The target is an IclR family transcriptional regulator domain-containing protein from Pseudomonas.

Target sequence: LYIARSAIPQRLISVDLSVGSRLPAYCTSMGRILLAALDDDSLHDYLNNADLQAKTSRTLHTPEALWECLQQVRQQGWCLVDQELEQGLRSLAVPVYDSSGHVLAAMNVSTHAGRVPARELEQRFLPIMLNASRELSSQLFKPL

Starting minibinder sequence: MSEKILKVLRKAYEDFYEDEKEYLKKKYSDPKKIEELAKKVMNFIRIPNVLSRSSPEEIKIEFSVN

This is the structural model for those sequences.
Amino acid sequence: LYIARSAIPQRLISVDLSVGSRLPAYCTSMGRILLAALDDDSLHDYLNNADLQAKTSRTLHTPEALWECLQQVRQQGWCLVDQELEQGLRSLAVPVYDSSGHVLAAMNVSTHAGRVPARELEQRFLPIMLNASRELSSQLFKPL
Amino acid sequence: MSEKILKVLRKAYEDFYEDEKEYLKKKYSDPKKIEELAKKVMNFIRIPNVLSRSSPEEIKIEFSVN
């Protein structure tokens, strides 16, 4: 555990969000974006075979709860995960699309839950994330 | 590819910073205080990203701006 520059850490996030880190898909915002992009058979297979452990008291960890959550993600096109991987970690993710309209990647903004309320993350940061996703999708598939 | 992705992510980080400053102007008038508070918020912002392979049991972070 590395406490970089805080002299008085009060809301330390221990999960490693640096490049190369691996995280469970079912309880992360980026993972749920990717899971929501699966077809129904693949998603059912994932939910029935994954080791769905509760990481916090807030974690959705049953196939039924996750299925319902992921249908909402499919409908709205973004995902907010509020302290399900780690207490204090709040994340918002949007998909990035290829030229065929399939989800190619997920973009995320993560913050400490005590700094940015969930409603403000959704109301203020989501539009910025959606715009960045459109720009990235455009850049990856420029015409010849 | 990674250079284009990082440029977009860095711009998004800058957009969050400017948005936070505009939000804080609703409560504070001192520009130095606004910048100080906005920077404190940005210290907790991370932009991790993944490249989809269509069936992720476990995601791997491939890009980040912090």

All structures and binding changes described here are computed predictions, and none has been checked by measurement.

## Design 1: P48->S

The replacement P48->S, in the binder's first strand, gives a predicted gain over the starting design. Proline packs against target N108. Serine lies against target M30, pairs backbone to backbone with N108, and also hydrogen-bonds to that residue's side chain through its own backbone. Serine has the amide hydrogen that proline lacks, which probably makes it a better strand partner. This design becomes the baseline.

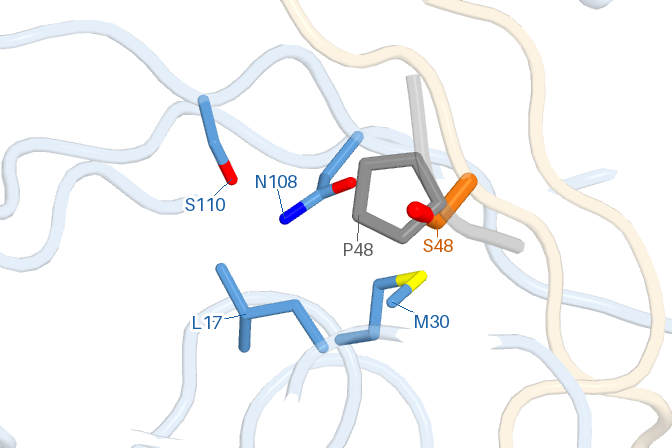
P48->S near target M30 and N108, with the old side chain gray, the new one orange and target residues blue. Each close-up shows one of several predicted models, with close polar atoms joined by dashes; some don't hold up in repeat predictions, and the text doesn't count them.

## Design 2: S55->M

With S55->M, in the loop between the binder's strands, the modelled interface deteriorates sharply. Serine makes no lasting contact with the target, and the methionine variant cannot be placed with confidence, so contacts offer no explanation. The baseline keeps S55.

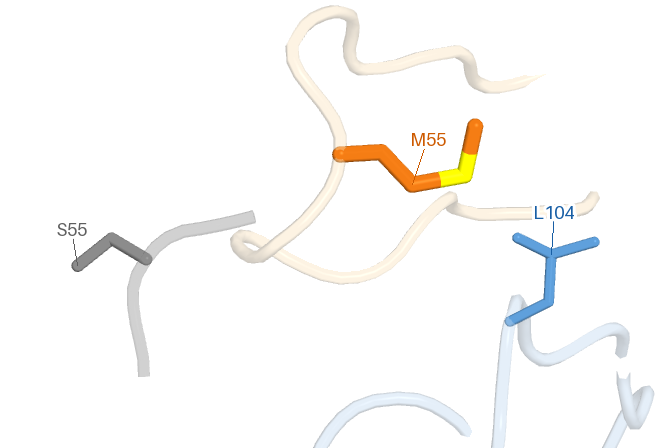
S55->M near target L104, with the variant laid onto the earlier design's pose.

## Design 3: S48->H

S48->H, in the first strand, brings a large predicted loss and is dropped. Serine sits against target M30 while its backbone bonds to N108, but histidine yields no reliable binding geometry. The ring may be too bulky for a place where the backbones must approach closely.

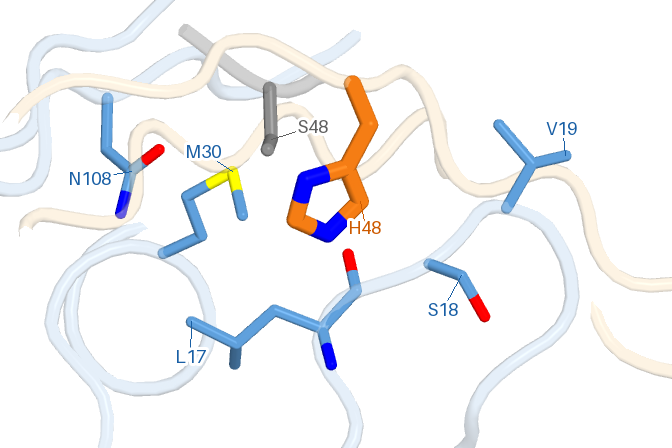
S48->H near target L17, M30 and N108, with the variant laid onto the earlier design's pose.

## Design 4: D19->E and S52->L

The modelled interface improves when D19->E, in the binder's first helix, is combined with S52->L, just past the first strand. Glutamate keeps aspartate's salt bridge to target R124 and its contact with I128, and the longer chain also packs on R124 and F125. Leucine gives up serine's side-chain hydrogen bond to target L104 but retains the backbone pairing and packing there. Either replacement could be responsible, and both enter the baseline.

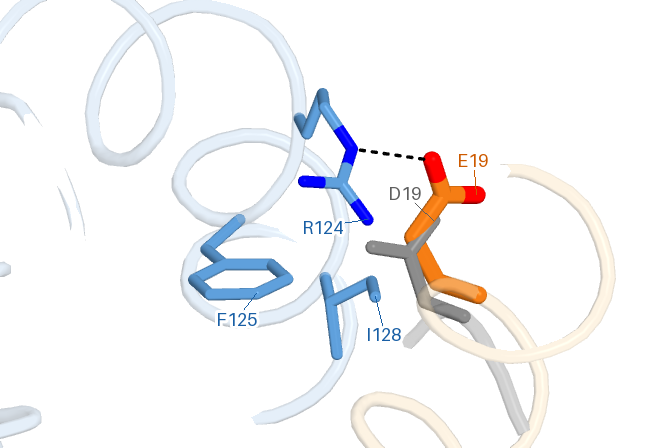
D19->E beside target R124, F125 and I128.

## Design 5: S48->P

Restoring the first strand's proline with S48->P causes a large predicted loss. Proline touches target M30 and N108 and still pairs with the N108 backbone, but the bond to the N108 side chain disappears. Farther along, binder V50 stops packing on target A106, and binder L52 loses its backbone bond to target L104. Proline appears to disturb the pairing well beyond its own position, and serine stays.

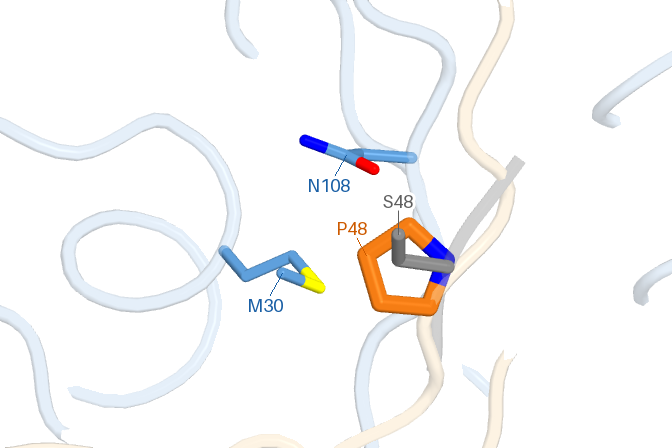
S48->P beside target M30 and N108.

## Design 6: I59->A

A predicted loss follows I59->A in the binder's second strand. Isoleucine packs among target L23, A25, T28 and M30, whereas alanine keeps only the backbone hydrogen bond to L23. A methyl group probably leaves this largely nonpolar site underfilled. The baseline retains isoleucine.

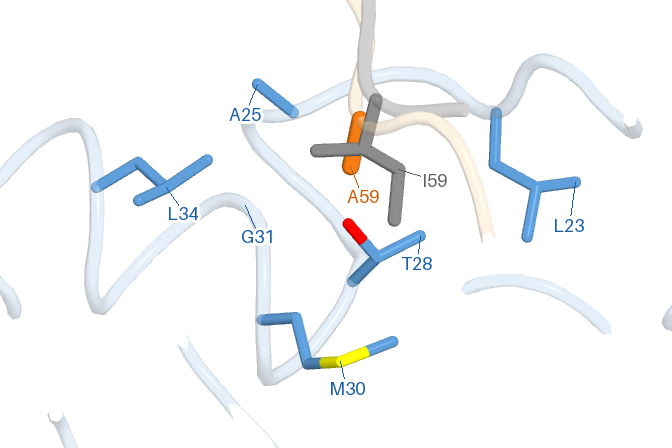
I59->A among target L23, A25, T28 and M30.

## Design 7: E19->M and E57->A

Pairing E19->M in the first helix with E57->A in the loop before the second strand makes the modelled interface deteriorate. Methionine covers target R124, F125 and I128 as glutamate does, but cannot form the salt bridge to R124. Alanine preserves the backbone bond from position 57 to target A25. The missing charge pair is a plausible cause, although the replacements are not tested separately. Neither is kept.

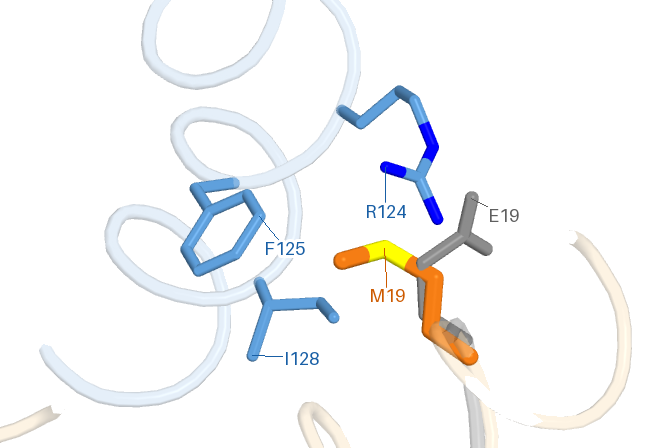
E19->M beside target R124, F125 and I128.

## Design 8: V8->M and Y23->Q

V8->M and Y23->Q, both in the first helix, together give a predicted loss. Methionine keeps valine's packing on target A132 and L136 and adds E135, while glutamine rests on target R124 as tyrosine does. These contacts do not account for the result or show which replacement matters. The baseline is unchanged.

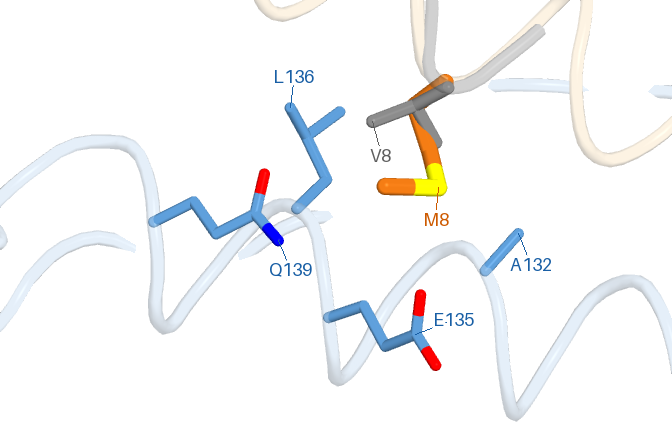
V8->M beside target A132, E135 and L136.

## Design 9: I59->M

The modelled interface deteriorates with I59->M in the second strand. Methionine holds the backbone bond to target L23 and packs on L23, T28 and M30, but misses A25. Neighbouring binder E58 also loses its salt bridge to target R22. Taken with the alanine result, this suggests that the site needs isoleucine's branched shape as well as nonpolar bulk, and I59 remains.

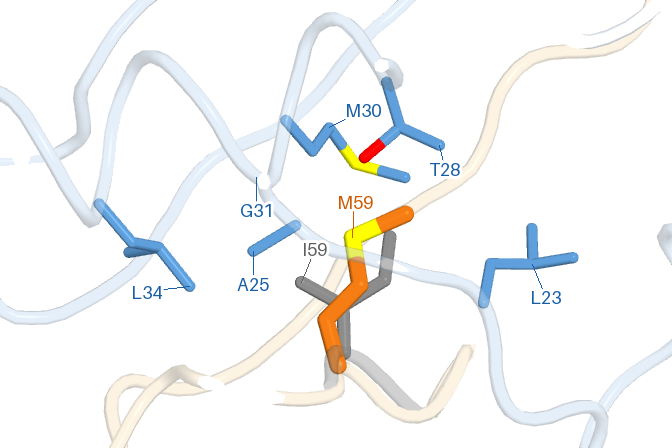
I59->M among target L23, A25, T28 and M30.

## Design 10: R46->K and L51->F

Combining R46->K and L51->F in the first strand produces a predicted gain. Like arginine, lysine packs on target L17 and pairs with the backbone of S110. Leucine at 51 only grazes the target, whereas phenylalanine settles against L104, A105 and L140. Fuller coverage of this hydrophobic patch is a reasonable explanation, though the ring's contribution is not isolated. Both replacements are carried forward.

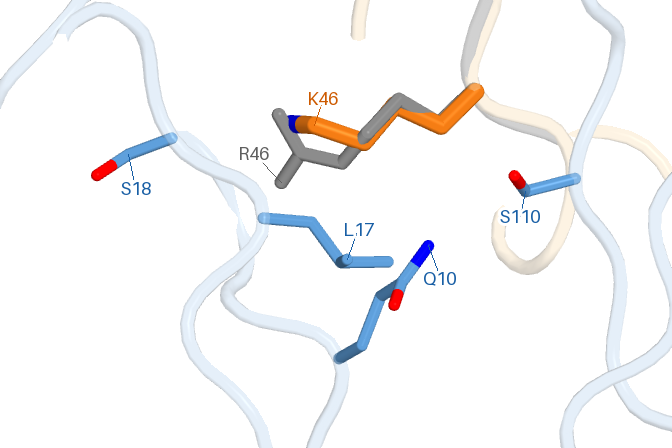
R46->K near target L17 and S110.

## Design 11: I47->M

For I47->M, in the first strand, the result is a predicted loss. Isoleucine only brushes target M107 and N108, and methionine reaches V109 and M129. However, binder N49 loses its hydrogen bond to target A106, binder V50 its packing on A106, and binder Y23 its contact with target E120. The new packing may come at the expense of the surrounding fit, perhaps because methionine favors strands less than isoleucine does. I47 stays.

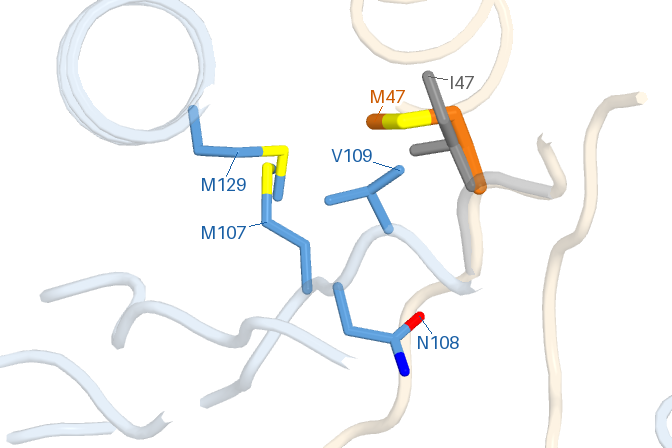
I47->M near target M107, N108, V109 and M129.

## Design 12: F16->Y and Y23->R

With F16->Y and Y23->R in the first helix, the modelled interface deteriorates severely. Phenylalanine nestles among target V109, F125, I128 and M129. Tyrosine loses V109 and M129, and instead packs on and hydrogen-bonds to R124. At 23, packing on target E120 and R124 gives way to a positive charge close to R124. A hydroxyl in a nonpolar pocket and repulsion between arginines could each contribute. Both replacements are discarded.

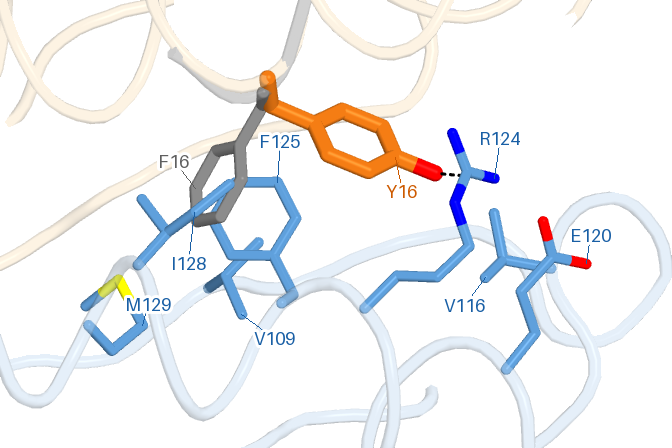
F16->Y among target V109, R124, F125, I128 and M129.

## Design 13: N49->F

The modelled interface improves on making N49->F in the first strand. Asparagine's hydrogen bond to the target A106 backbone is exchanged for ring packing on target A105 and L136. Binder F51 lets go of A105, while binder L9 now meets target M107 and binder K46 bonds to the backbone of target L17. Covering nonpolar surface seems to be worth more here than the polar bond, and F49 joins the baseline.

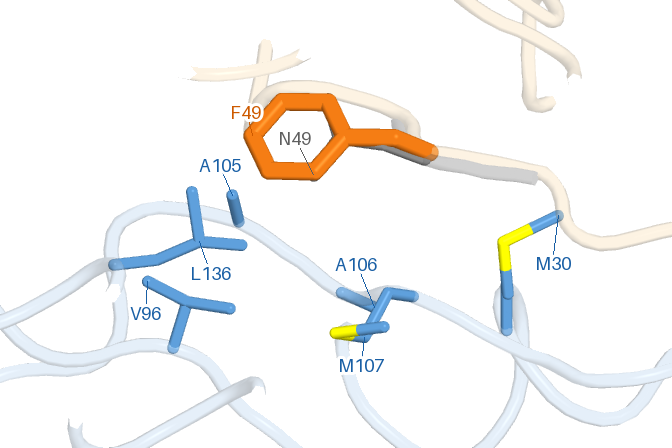
N49->F near target A105, A106 and L136.

## Design 14: E62->K

E62->K, in the second strand, leaves predicted binding essentially unchanged. Either side chain makes only glancing contact with target V19, which probably explains why reversing the charge matters so little. The baseline keeps glutamate.

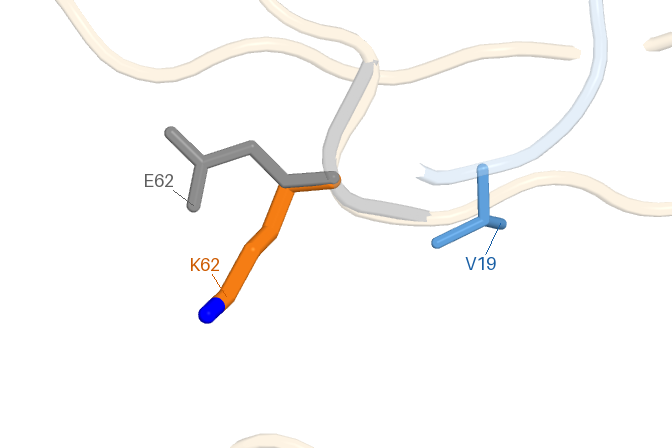
E62->K near target V19.

## Design 15: K46->L

There is no clear predicted gain or loss from K46->L in the first strand. Leucine lacks lysine's hydrogen bond to the target L17 backbone, but still packs on L17 and pairs with S110. Arginine, lysine and leucine all share these last contacts, which suggests that they matter more than positive charge. Lysine is retained.

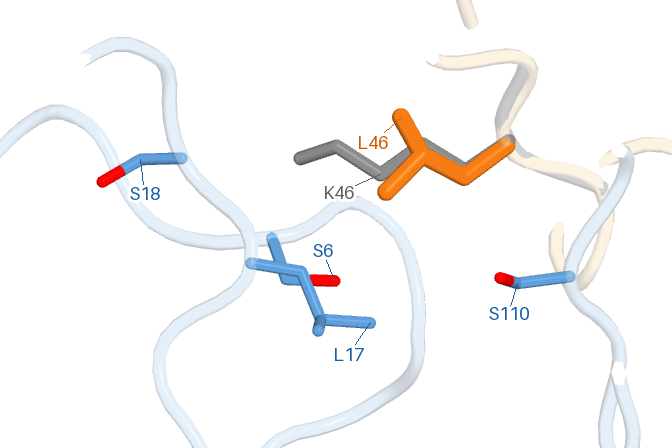
K46->L near target L17 and S110.

## Design 16: L52->Y and E62->D

The modelled interface holds roughly steady with L52->Y, after the first strand, and E62->D, in the second. Tyrosine reproduces leucine's packing on target L34 and L104 and its backbone bond to L104. Aspartate, like glutamate, hardly reaches target V19. The unchanged contacts fit the neutral result, and neither replacement is adopted.

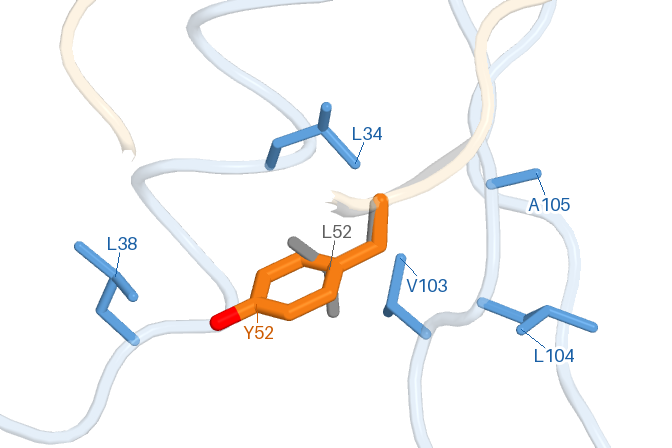
L52->Y near target L34 and L104.

## Design 17: F49->Y and V50->Y

A large predicted loss comes with F49->Y and V50->Y in the first strand. Y49 keeps phenylalanine's contacts with target A105 and L136. Y50 keeps valine's packing on target M30 and backbone bond to A106, and adds L34. Yet binder K46 loses its hydrogen bond to target L17, and binder S48 its bond to the target N108 side chain. A buried hydroxyl at 49 or excess bulk at 50 might shift the strand, but the effects cannot be separated. Neither replacement is kept.

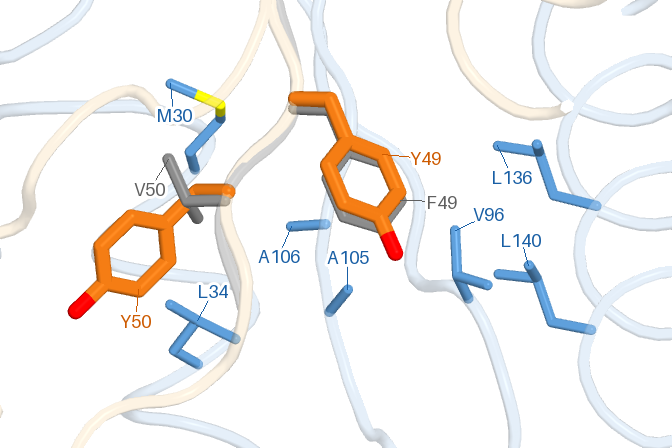
F49->Y and V50->Y near target M30, L34, A105, A106 and L136.

## What the predictions favor

The best design overall is design 13, a large predicted gain over the start. It carries D19->E, R46->K, P48->S, N49->F, L51->F and S52->L.

Final minibinder sequence: MSEKILKVLRKAYEDFYEEEKEYLKKKYSDPKKIEELAKKVMNFIKISFVFLRSSPEEIKIEFSVN

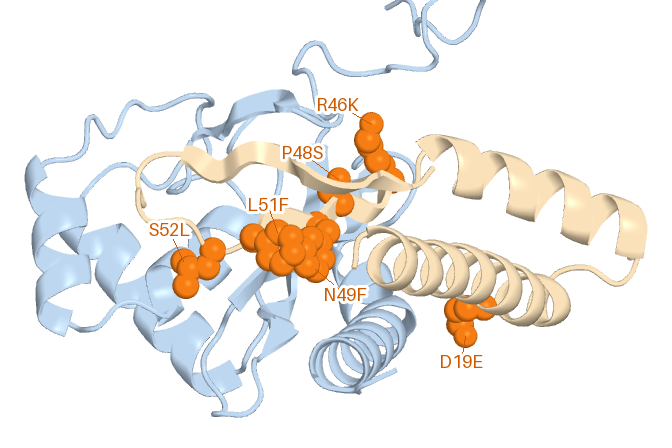
The whole final complex, with the target pale blue, the binder pale orange and the side chains that differ from the start as orange spheres.

The predictions favor a binder that pairs backbones with the target along two stretches. Binder positions 46 to 52 follow target S110, N108, A106 and L104, while positions 57 to 61 follow target A25, L23, S21 and G20. Along the first stretch, the preference is for a small serine at 48, isoleucine at 47 and phenylalanine at 49, against target A105 and L136. The best design also has compact valine at 50, phenylalanine at 51 and leucine at 52, though these are only tested in combination. Along the second stretch, branched I59 suits the site around target L23 and M30 better than alanine or methionine.

The first helix supplies the other main surface, with binder V8 against target A132 and L136, and binder F16 among target V109, F125, I128 and M129. Acidic side chains at binder 19 and 20 complement target R124. Binder positions 46 and 62 appear more tolerant, including of changes in charge.

The predictions argue against proline or histidine at binder 48 and methionine at 47 or 55. Paired replacements also suggest caution with tyrosine at 16, 49 or 50, with removing the negative charge at 19, and with placing a positive charge beside target R124. Extra side-chain contact seems to offer little when the strand's existing hydrogen bonds are lost along the way.